# Mutating an antibody Fv against an ABM domain-containing protein

The target is an ABM domain-containing protein from Actinomycetes bacterium.

Target sequence: MADGVSYASGNWLVTSGSEDEFVSRWTDFLQWTHENIAGFQEANLIRDVVDSRHFVSFARFDDDASQGAWRSADEWAQKMGACRELCDDFQGGQFTPAASV

Starting Fv, numbered sequentially along each chain: VH: EVQLVESGGVLVKPGGSLKLSCAASGFTFSKFKMSWVRQTPEKRLEWVATINKAGNLKYYTDDVKGRFTVSRDNARNNLFLQMSHLRSEDTGIYYCSRVGVFSEFEFWGRGTTLTVSS VL: DIQMTQSPTSLSVSVGETVTITCRISENTYSFVAWYQQKEGKSPQLLVYADNYLADGVPSRFSGSGSGTQYSLKINSLQSEDFGNYYCQHEYSNLFTFGGGTKVEIK

Predicted structure:
């Protein structure tokens, strides 16, 4: 199907006052991902300078199959759920690279 | 143990008003979005309203906008649905539900029955 | 508006058969699907959340699958206690939608 590098991206609106705990839980989730998901490459979490409750995440995988393995892993729901527990809203998506420099 | 107990459902004439209540226990109420979901006599499930943790963001299905107001009292662990201008198609069983982190309706109350009839 | 089309509307099956119920979402929202069981006279109960994860206490003969616009609930080796109504549900931007339901009757 899709054979190239695959991204999962999320827009996170964190509940006011939970921002530091959110970063901690997101970091734990992606450290688990690094340790347990073959094909995981890199992830970043960035914070909106205007609304400090708004974060954007990027997680890069070798291909759609690697992202699928991540999404289907036994602990994924627990880890993802722990992050969303601290949020007022979340919008996610799957992406492919369009350009890099 | 999570418990959700709805009350206030009765027979009401069209055009009438009614307030439903839901008492929550067994969890930290203020940490969860809450919803009202109704079931029609034809057994269809219809989402009615959702309110965020703090109570300041409220969402409604289109056909109840302007007639229903969802609210919550986090100090007393209560969820409410204020209804006005009731119509016969509002007849059904009204459930209170805790919304999970994946937008699932995790726990459902026993329901309270509203009948809107002449 | 996001619509969910659930099929079939009803099933009449024997104990031990495998049942598949499907839901189609009118567009890909990259969001999550949940499945519910409702037995006669009872409130709905969560079976599956986040597309494919079983709620606590749900027997392993139940499974959820799907992605994009197509989702399924499968019941392997159906038991007599599995009769009832089944519903799928989806949320996008804090707007929630249920499928129309599937009545499962035991022959």
């Amino acid at each position: 199907m899709a054979d190239g590098v695959s991204y999962a991206s999320g827009n996170w609106l964190v509940t006011s006052g939970s921002e530091d705990e959110f970063v901690s839980r997101w970091t734990d989730f992606l450290q688990w991902t690094h340790e347990n998901i073959a094909g995981f490459q890199e992830a970043n979490l960035i914070r909106d300078v205007v609304d400090s409750r708004h974060f954007v995440s990027f997680a890069r995988f070798d291909d759609d199959a690697s992202q699928g393995a991540w999404r289907s892993a036994d602990e994924w729901a627990q880890k993802m759920g722990a992050c969303r527990e601290l949020c007022d809203d979340f919008q996610g998506g799957q992406f492919t690279p369009a350009a890099s420099v | 143990e999570v418990q959700l107990v709805e009350s206030g459902g009765v027979l009401v004439k069209p055009g009438g008003s009614l307030k439903l209540s839901c008492a929550a226990s067994g969890f930290t109420f203020s940490k969860f979005k809450m919803s009202w979901v109704r079931q029609t006599p034809e057994k269809r499930l219809e989402w009615v309203a959702t309110i965020n943790k703090a109570g300041n963001l409220k969402y409604y299905t289109d056909d109840v906008k302007g007639r229903f107001t969802v609210s919550r009292d986090n100090a007393r662990n209560n969820l409410f649905l204020q209804m006005s201008h009731l119509r016969s198609e509002d007849t059904g069983i009204y459930y209170c539900s805790r919304v999970g982190v994946f937008s699932e309706f995790e726990f459902w109350g026993r329901g309270t029955t509203l009948t809107v009839s002449s | 508006d996001i619509q969910m089309t659930q099929s079939p509307t009803s099933l009449s099956v024997s104990v031990g058969e495998t049942v598949t119920i499907t839901c189609r979402i009118s567009e890909n929202t990259y969001s999550f699907v949940a499945w519910y069981q409702q037995k006669e006279g009872k409130s709905p109960q969560l079976l599956v959340y986040a597309d494919n994860y079983l709620a606590d206490g749900v027997p392993s003969r139940f499974s959820g699958s799907g992605s994009g616009t197509q989702y399924s609930l499968k019941i392997n080796s159906l038991q007599s206690e599995d009769f009832g109504n089944y519903y799928c549900q989806h949320e996008y931007s804090n707007l929630f939608t249920f499928g129309g339901g599937t009545k499962v009757e035991i022959k």

Every structure and binding outcome here comes from computation, not from experiment.

## The heavy-chain loops and their light-chain partners

Trial 1. Heavy-chain F102, in CDR-H3, rests against target helix residues W76, A77, M80 and G81. Is F102V predicted to be a better binder, a worse one, or equivalent?

Result: A far worse binder in the model, so the starting Fv remains the working design. The valine only grazes target G81, and the pose shifts. Some contacts form elsewhere, but backbone hydrogen bonds from heavy-chain V101 to target R84 and from light-chain A50 to target R71 are lost. Valine is probably too small to cover this helix face.

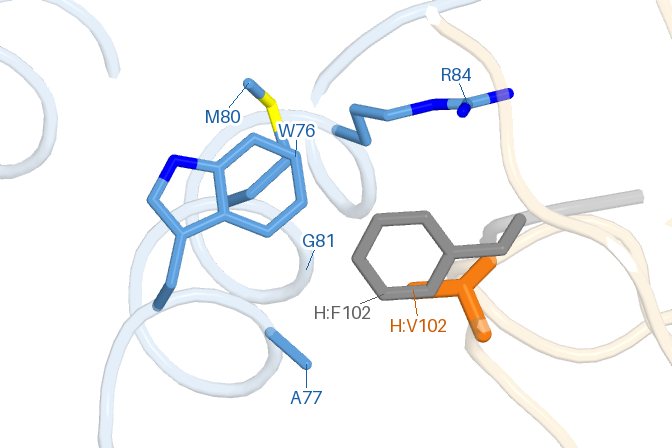
Heavy-chain F102V, with the old side chain in gray, the new one in orange, and target W76, A77, M80, G81 and R84 in blue. In every panel, a dashed line is a polar contact in that particular model; only those that persist from model to model count as bonds in the text.

Trial 2. Light-chain S93, in CDR-L3, brushes target Q91. The claim is that S93N improves predicted binding. Agree or disagree?

Result: Disagree; it is predicted to be about equal and is not kept. The longer asparagine hydrogen-bonds to target Q91, but that bond may do little more than replace bonds to water.

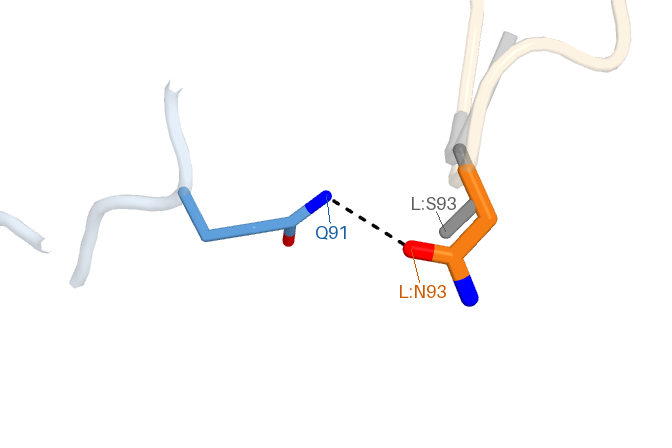
Light-chain S93N beside target Q91.

Trial 3. Light-chain Y49, a framework residue, makes marginal contact with target A77. What does Y49L do to predicted affinity?

Result: It leaves it about the same, and tyrosine stays. Leucine has no steady target contact, while light-chain S93 and N94 gain hydrogen bonds to target Q91 and D89, respectively. In this design, the tyrosine seems to have little contact to lose.

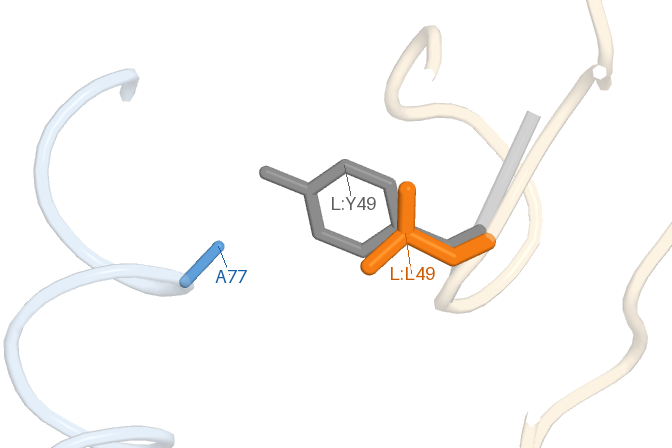
Light-chain Y49L beside target A77.

Trial 4. Heavy-chain K53, in CDR-H2, hydrogen-bonds to target T15 and the backbone of target E85 and C87. Heavy-chain F102 covers the helix face, and the backbone of light-chain A50 bonds to target R71. Would heavy-chain K53D and F102K with light-chain A50V be expected to bind more weakly or more strongly?

Result: Far more weakly, by prediction, and the variant is dropped. It cannot be placed reliably on the target, so its contacts are unknown. An acid facing backbone carbonyls and a charge on a hydrophobic patch could each be costly, but the three mutations cannot be judged separately.

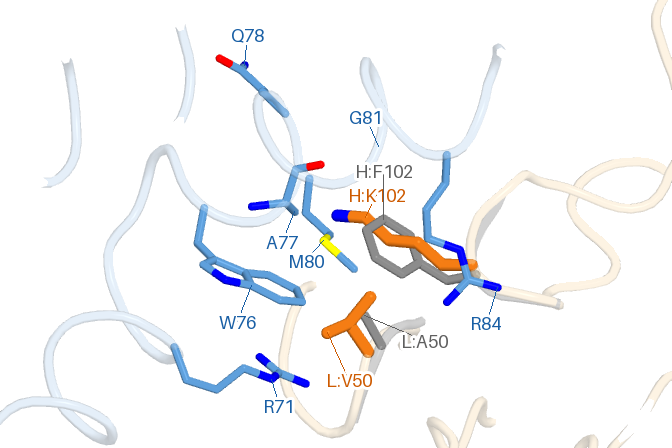
Heavy-chain F102K and light-chain A50V, laid onto the earlier design's pose, near target R71, W76, A77, M80 and R84.

Trial 5. Heavy-chain K53R alone keeps a positive charge where lysine meets target T15, E85 and C87. Is the modelled binder better, worse, or equivalent?

Result: Equivalent in the model, so lysine stays. Arginine lies against target T15 and keeps the hydrogen bonds to it and to the E85 backbone, though not to C87. Either long, positive donor appears to suit this spot.

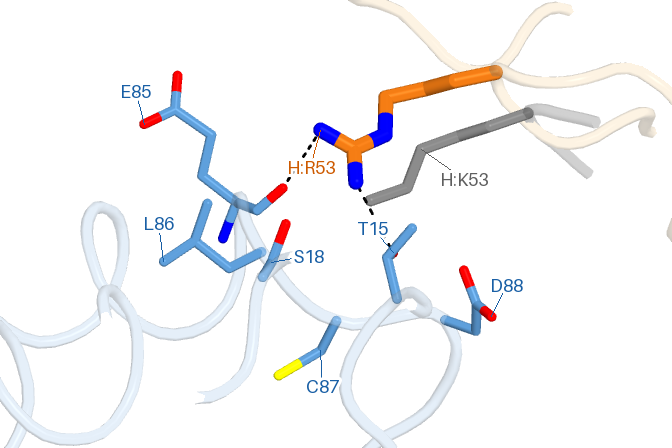
Heavy-chain K53R among target T15, S18 and E85 through D88.

## CDR-L2 and the target surface from R71 to A77

Trial 6. Light-chain Y30 lies on target G93 and Q94, while light-chain A50 and D51 hold target R71 through a backbone hydrogen bond and a salt bridge. The claim is that light-chain Y30K, A50G and D51Y together improve predicted binding. Agree or disagree?

Result: Disagree; predicted binding is far worse, and none is kept. No dependable pose emerges. Removing an acid and adding a lysine may be unfavorable at a site carrying target R71 and R84, though no single mutation is isolated.

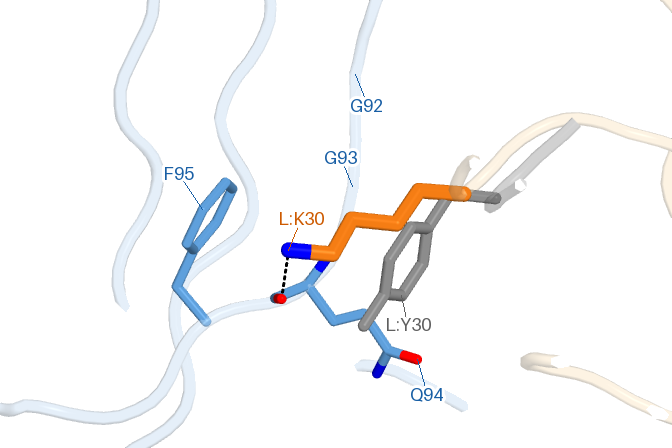
Light-chain Y30K near target G92, G93, Q94 and F95.

Trial 7. Light-chain Y53, in CDR-L2, hydrogen-bonds to the backbone of target R71 and A73 and leans on target W76 and A77. What does Y53F do to predicted affinity?

Result: It raises it, and Y53F joins the working design. The hydrogen bonds disappear, but the ring now sits against target S72 and A73 as well as W76 and A77. Losing the hydroxyl may let it settle more closely and spare the cost of burying a polar group.

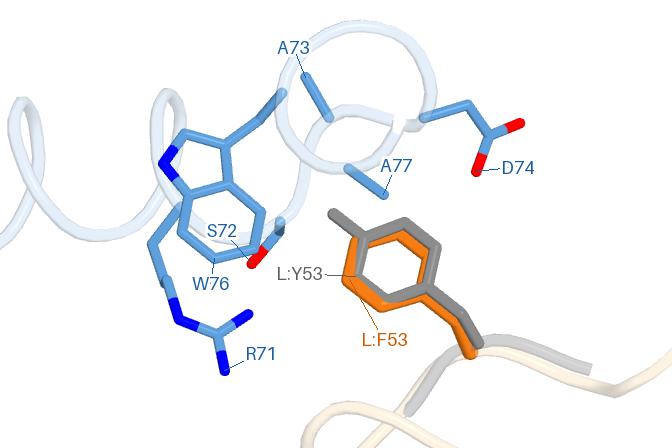
Light-chain Y53F with target R71 through D74, W76 and A77.

Trial 8. Light-chain Y30 now touches target G92, G93 and Q94, light-chain N52 hydrogen-bonds to target R71, and light-chain F53 covers target S72, A73, W76 and A77. Would light-chain Y30Q, N52V and F53H together make predicted binding weaker or stronger?

Result: Stronger, the model suggests, and all three enter the working design. Light-chain Q30 lies along target G93 and Q94 and bonds to the Q94 backbone, while light-chain V52 meets target S72. Light-chain H53 keeps a ring against target S72, W76 and A77 and bonds to the R71 backbone.

Light-chain Y49 also settles onto target A77. In exchange, heavy-chain K53 loses its bond to target E85, and heavy-chain F102 and light-chain F32 lose contact with target R84. Combining close fit with backbone hydrogen bonds may explain the gain, but the credit belongs to the set.

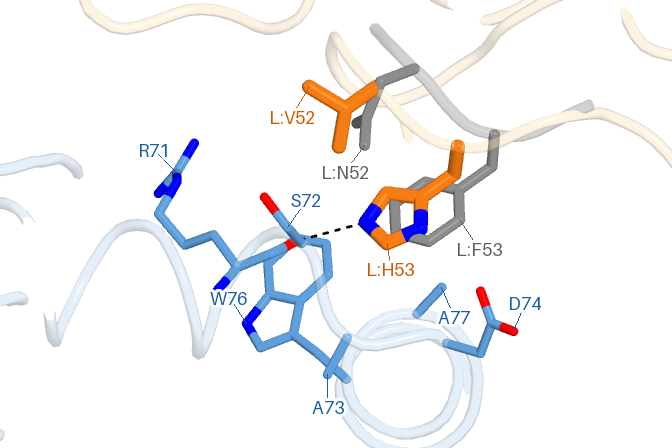
Light-chain F53H and N52V with target R71 through D74, W76 and A77.

Trial 9. Light-chain H53E replaces the ring that touches target S72, W76 and A77 and bonds to the R71 backbone. Is the predicted binder better, worse, or equivalent?

Result: Far worse by prediction, so histidine stays. Glutamate retains only the contact with target A77, and light-chain Y49 and V52 lose theirs with target A77 and S72. New hydrogen bonds from heavy-chain K53 and light-chain N94 do not compensate. This patch seems to favor a flat ring over a flexible acid.

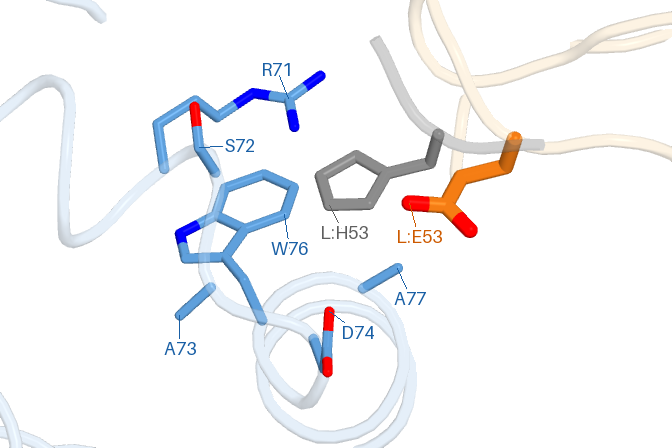
Light-chain H53E with target R71 through D74, W76 and A77.

## The light-chain framework and the CDR3 loops

Trial 10. Light-chain Y49 rests on target A77 in the working design. The claim is that Y49D makes a better predicted binder. Agree or disagree?

Result: Disagree; it is predicted to bind far worse and is dropped. Aspartate makes no lasting target contact. It probably leaves a gap and puts a charge beside a nonpolar surface.

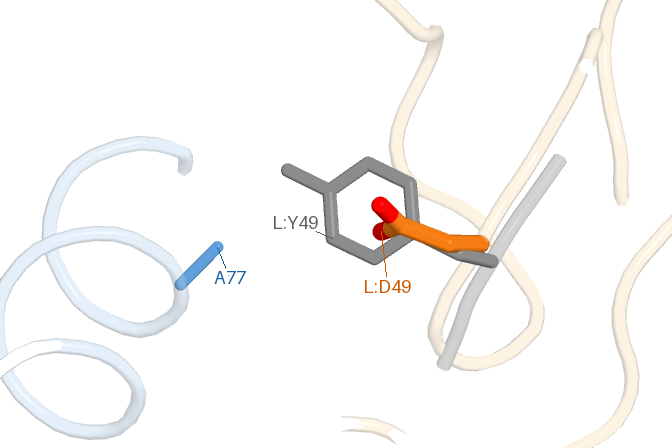
Light-chain Y49D beside target A77.

Trial 11. Light-chain Y49S swaps the same ring on target A77 for a small, neutral side chain. What does that do to predicted affinity?

Result: It reduces it, so tyrosine stays. Serine also fails to hold target A77, although heavy-chain K53 regains its bond to the target E85 backbone. The milder loss fits the idea that aspartate pays extra for its charge. Leucine's earlier tolerance may reflect its nonpolar bulk, or a design in which this contact is only marginal.

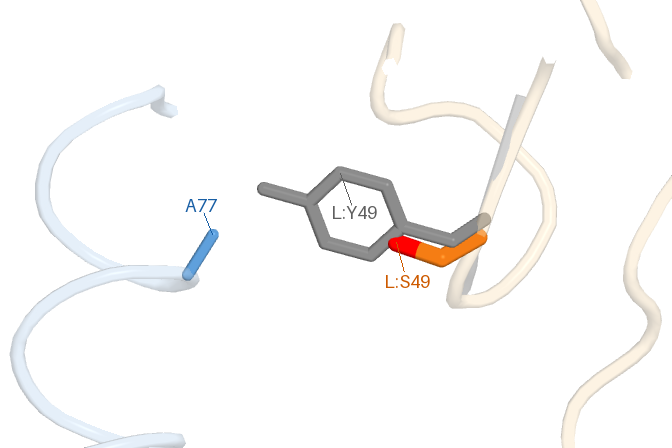
Light-chain Y49S beside target A77.

Trial 12. Heavy-chain V101 touches target G81, R84 and E85, and its backbone bonds to R84. Heavy-chain F102 covers the adjoining helix face, and light-chain Y49 meets target A77. Would heavy-chain V101I and F102W with light-chain Y49S make modelled binding weaker or stronger?

Result: Far weaker in the model, and none is kept. Tryptophan reaches the same residues as phenylalanine, isoleucine keeps the backbone bond but no longer lies against target R84, and serine has no steady contact.

The pose shifts: hydrogen bonds form to target T15 and D89, but light-chain V52 and H53 leave target S72, and H53 loses its bond to target R71. A bulkier CDR-H3 may displace the light chain, but Y49S is already unfavorable alone, so the heavy-chain share is uncertain.

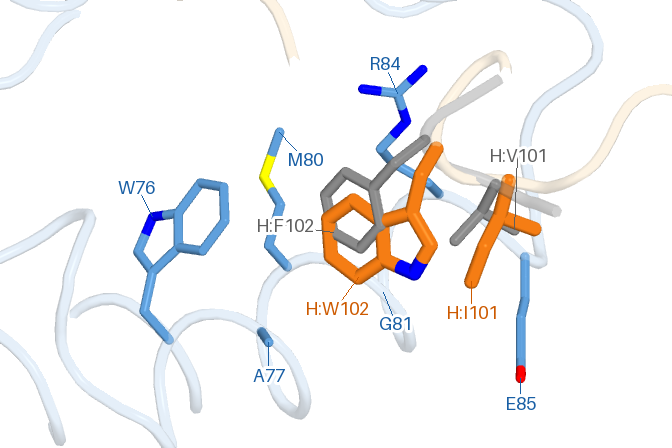
Heavy-chain F102W and V101I with target W76, A77, M80, G81, R84 and E85.

Trial 13. Light-chain N94, in CDR-L3, has no consistent target contact. Is N94H predicted to be better, worse, or equivalent as a binder?

Result: Equivalent by prediction, and it is not kept. Histidine only skims target D89, probably too lightly to matter.

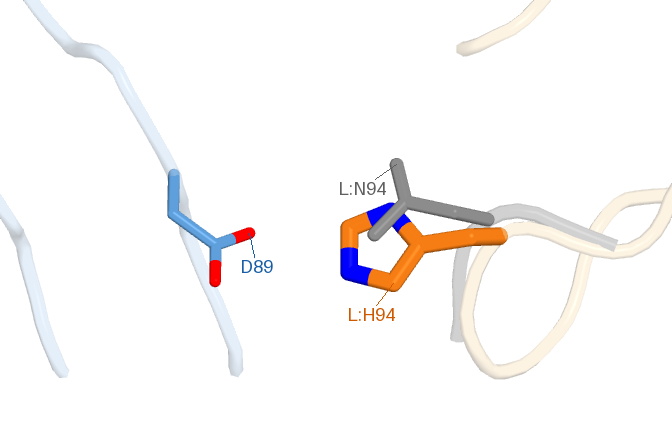
Light-chain N94H beside target D89.

Trial 14. Light-chain Y49W enlarges the ring that rests on target A77. The claim is that this improves modelled binding. Agree or disagree?

Result: Disagree; modelled binding is far worse, and tyrosine stays. Tryptophan still touches target A77, and heavy-chain K53 gains a bond to the target E85 backbone, so the contacts do not explain the loss. The larger ring may crowd its neighbors.

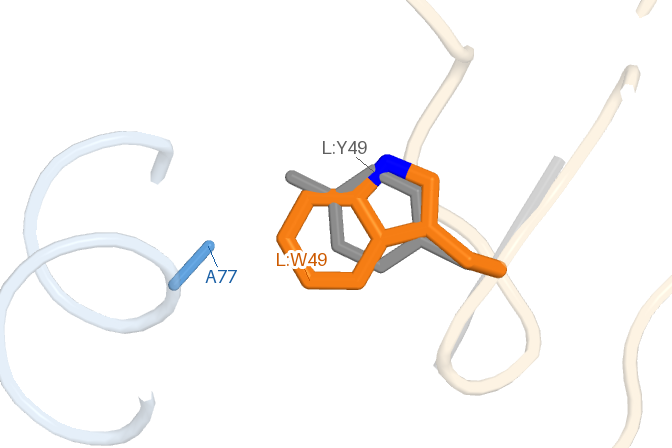
Light-chain Y49W beside target A77.

## CDR-L1 and the surroundings of target R84

Trial 15. Light-chain F32, in CDR-L1, sits against target W76. What does F32E do to predicted affinity?

Result: It raises it, and F32E joins the working design. Glutamate gives up the W76 contact and forms salt bridges with target R71 and R84, while heavy-chain F102 regains contact with R84. A position within reach of both arginines apparently gains more from a negative charge than from a hydrophobic ring.

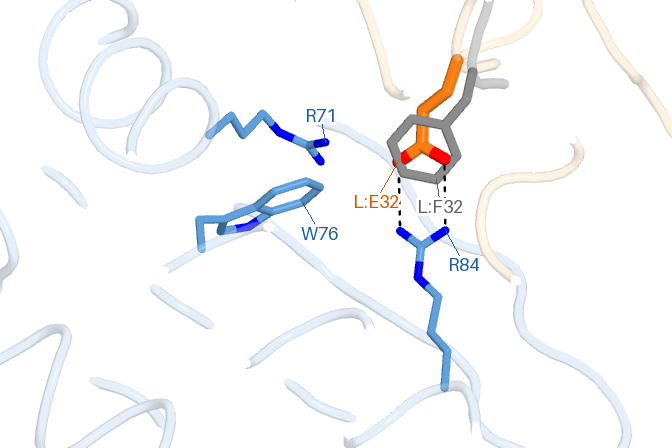
Light-chain F32E with target R71, W76 and R84.

Trial 16. Light-chain Q30 lies along target G93 and Q94 and bonds to the Q94 backbone. Would Q30H be expected to bind more weakly than the working design, or more strongly?

Result: Probably neither; the prediction is roughly equal, and glutamine stays. Histidine reproduces the same contacts, which suggests that either polar side chain can serve this stretch of strand.

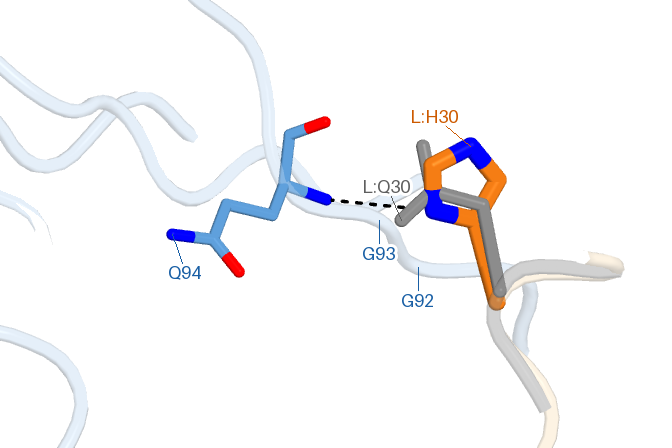
Light-chain Q30H with target G92, G93 and Q94.

Trial 17. Heavy-chain V101 contacts target G81, R84 and E85, with a hydrogen bond from its backbone to R84. Is V101P a better predicted binder, a worse one, or equivalent?

Result: Equivalent in the model, so valine stays. Proline touches the same residues without the hydrogen bond. That bond may contribute little, or proline's rigidity may offset its loss.

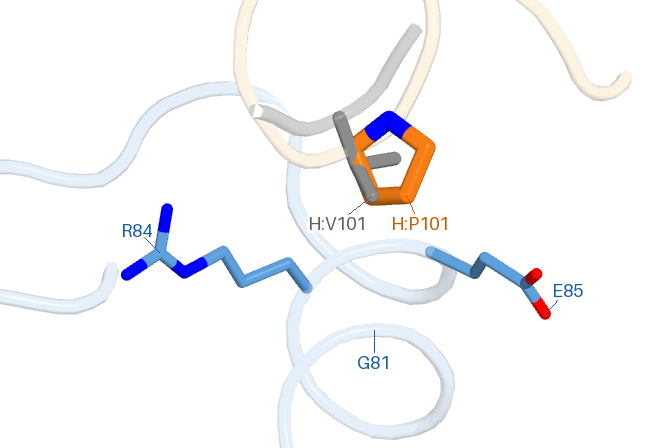
Heavy-chain V101P with target G81, R84 and E85.

## The whole interface

The best design carries light-chain Y30Q, F32E, N52V and Y53H, the last reached by way of phenylalanine. Its heavy chain is unchanged. It is predicted to bind far better than the starting Fv, and its interface is modelled with confidence.

Final sequence: VH: EVQLVESGGVLVKPGGSLKLSCAASGFTFSKFKMSWVRQTPEKRLEWVATINKAGNLKYYTDDVKGRFTVSRDNARNNLFLQMSHLRSEDTGIYYCSRVGVFSEFEFWGRGTTLTVSS VL: DIQMTQSPTSLSVSVGETVTITCRISENTQSEVAWYQQKEGKSPQLLVYADVHLADGVPSRFSGSGSGTQYSLKINSLQSEDFGNYYCQHEYSNLFTFGGGTKVEIK

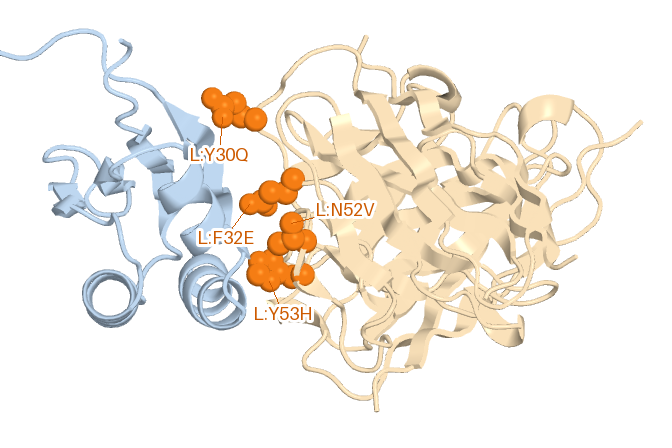
The whole final complex, with the target in pale blue, the binder in pale orange, and side chains that differ from the start as orange spheres.

What does this target want from a binder?

On the target helix face from W76 to E85, the predictions favor phenylalanine at heavy-chain 102 beside a compact nonpolar residue, valine or proline, at heavy-chain 101. They favor a ring at light-chain 53 against target S72, W76 and A77. Phenylalanine does better there than tyrosine, and histidine does better still when accompanied by light-chain Q30 and V52. In that setting, tyrosine is the best residue tried at light-chain 49.

For polar contacts, the predictions favor glutamate at light-chain 32, bridging target R71 and R84. Glutamine or histidine at light-chain 30 suits the target Q94 backbone, and lysine or arginine at heavy-chain 53 suits the target backbone around E85 to C87.

The predictions argue against shrinking heavy-chain 102 to valine, placing an acid at light-chain 49 or 53, and using serine or tryptophan at light-chain 49. Reversing the charge of heavy-chain K53, replacing light-chain D51, or putting lysine or tryptophan at heavy-chain 102 is also suspect, though each appears only in combination. Extra contacts from CDR-L3 to target D89 or Q91 bring no clear predicted benefit.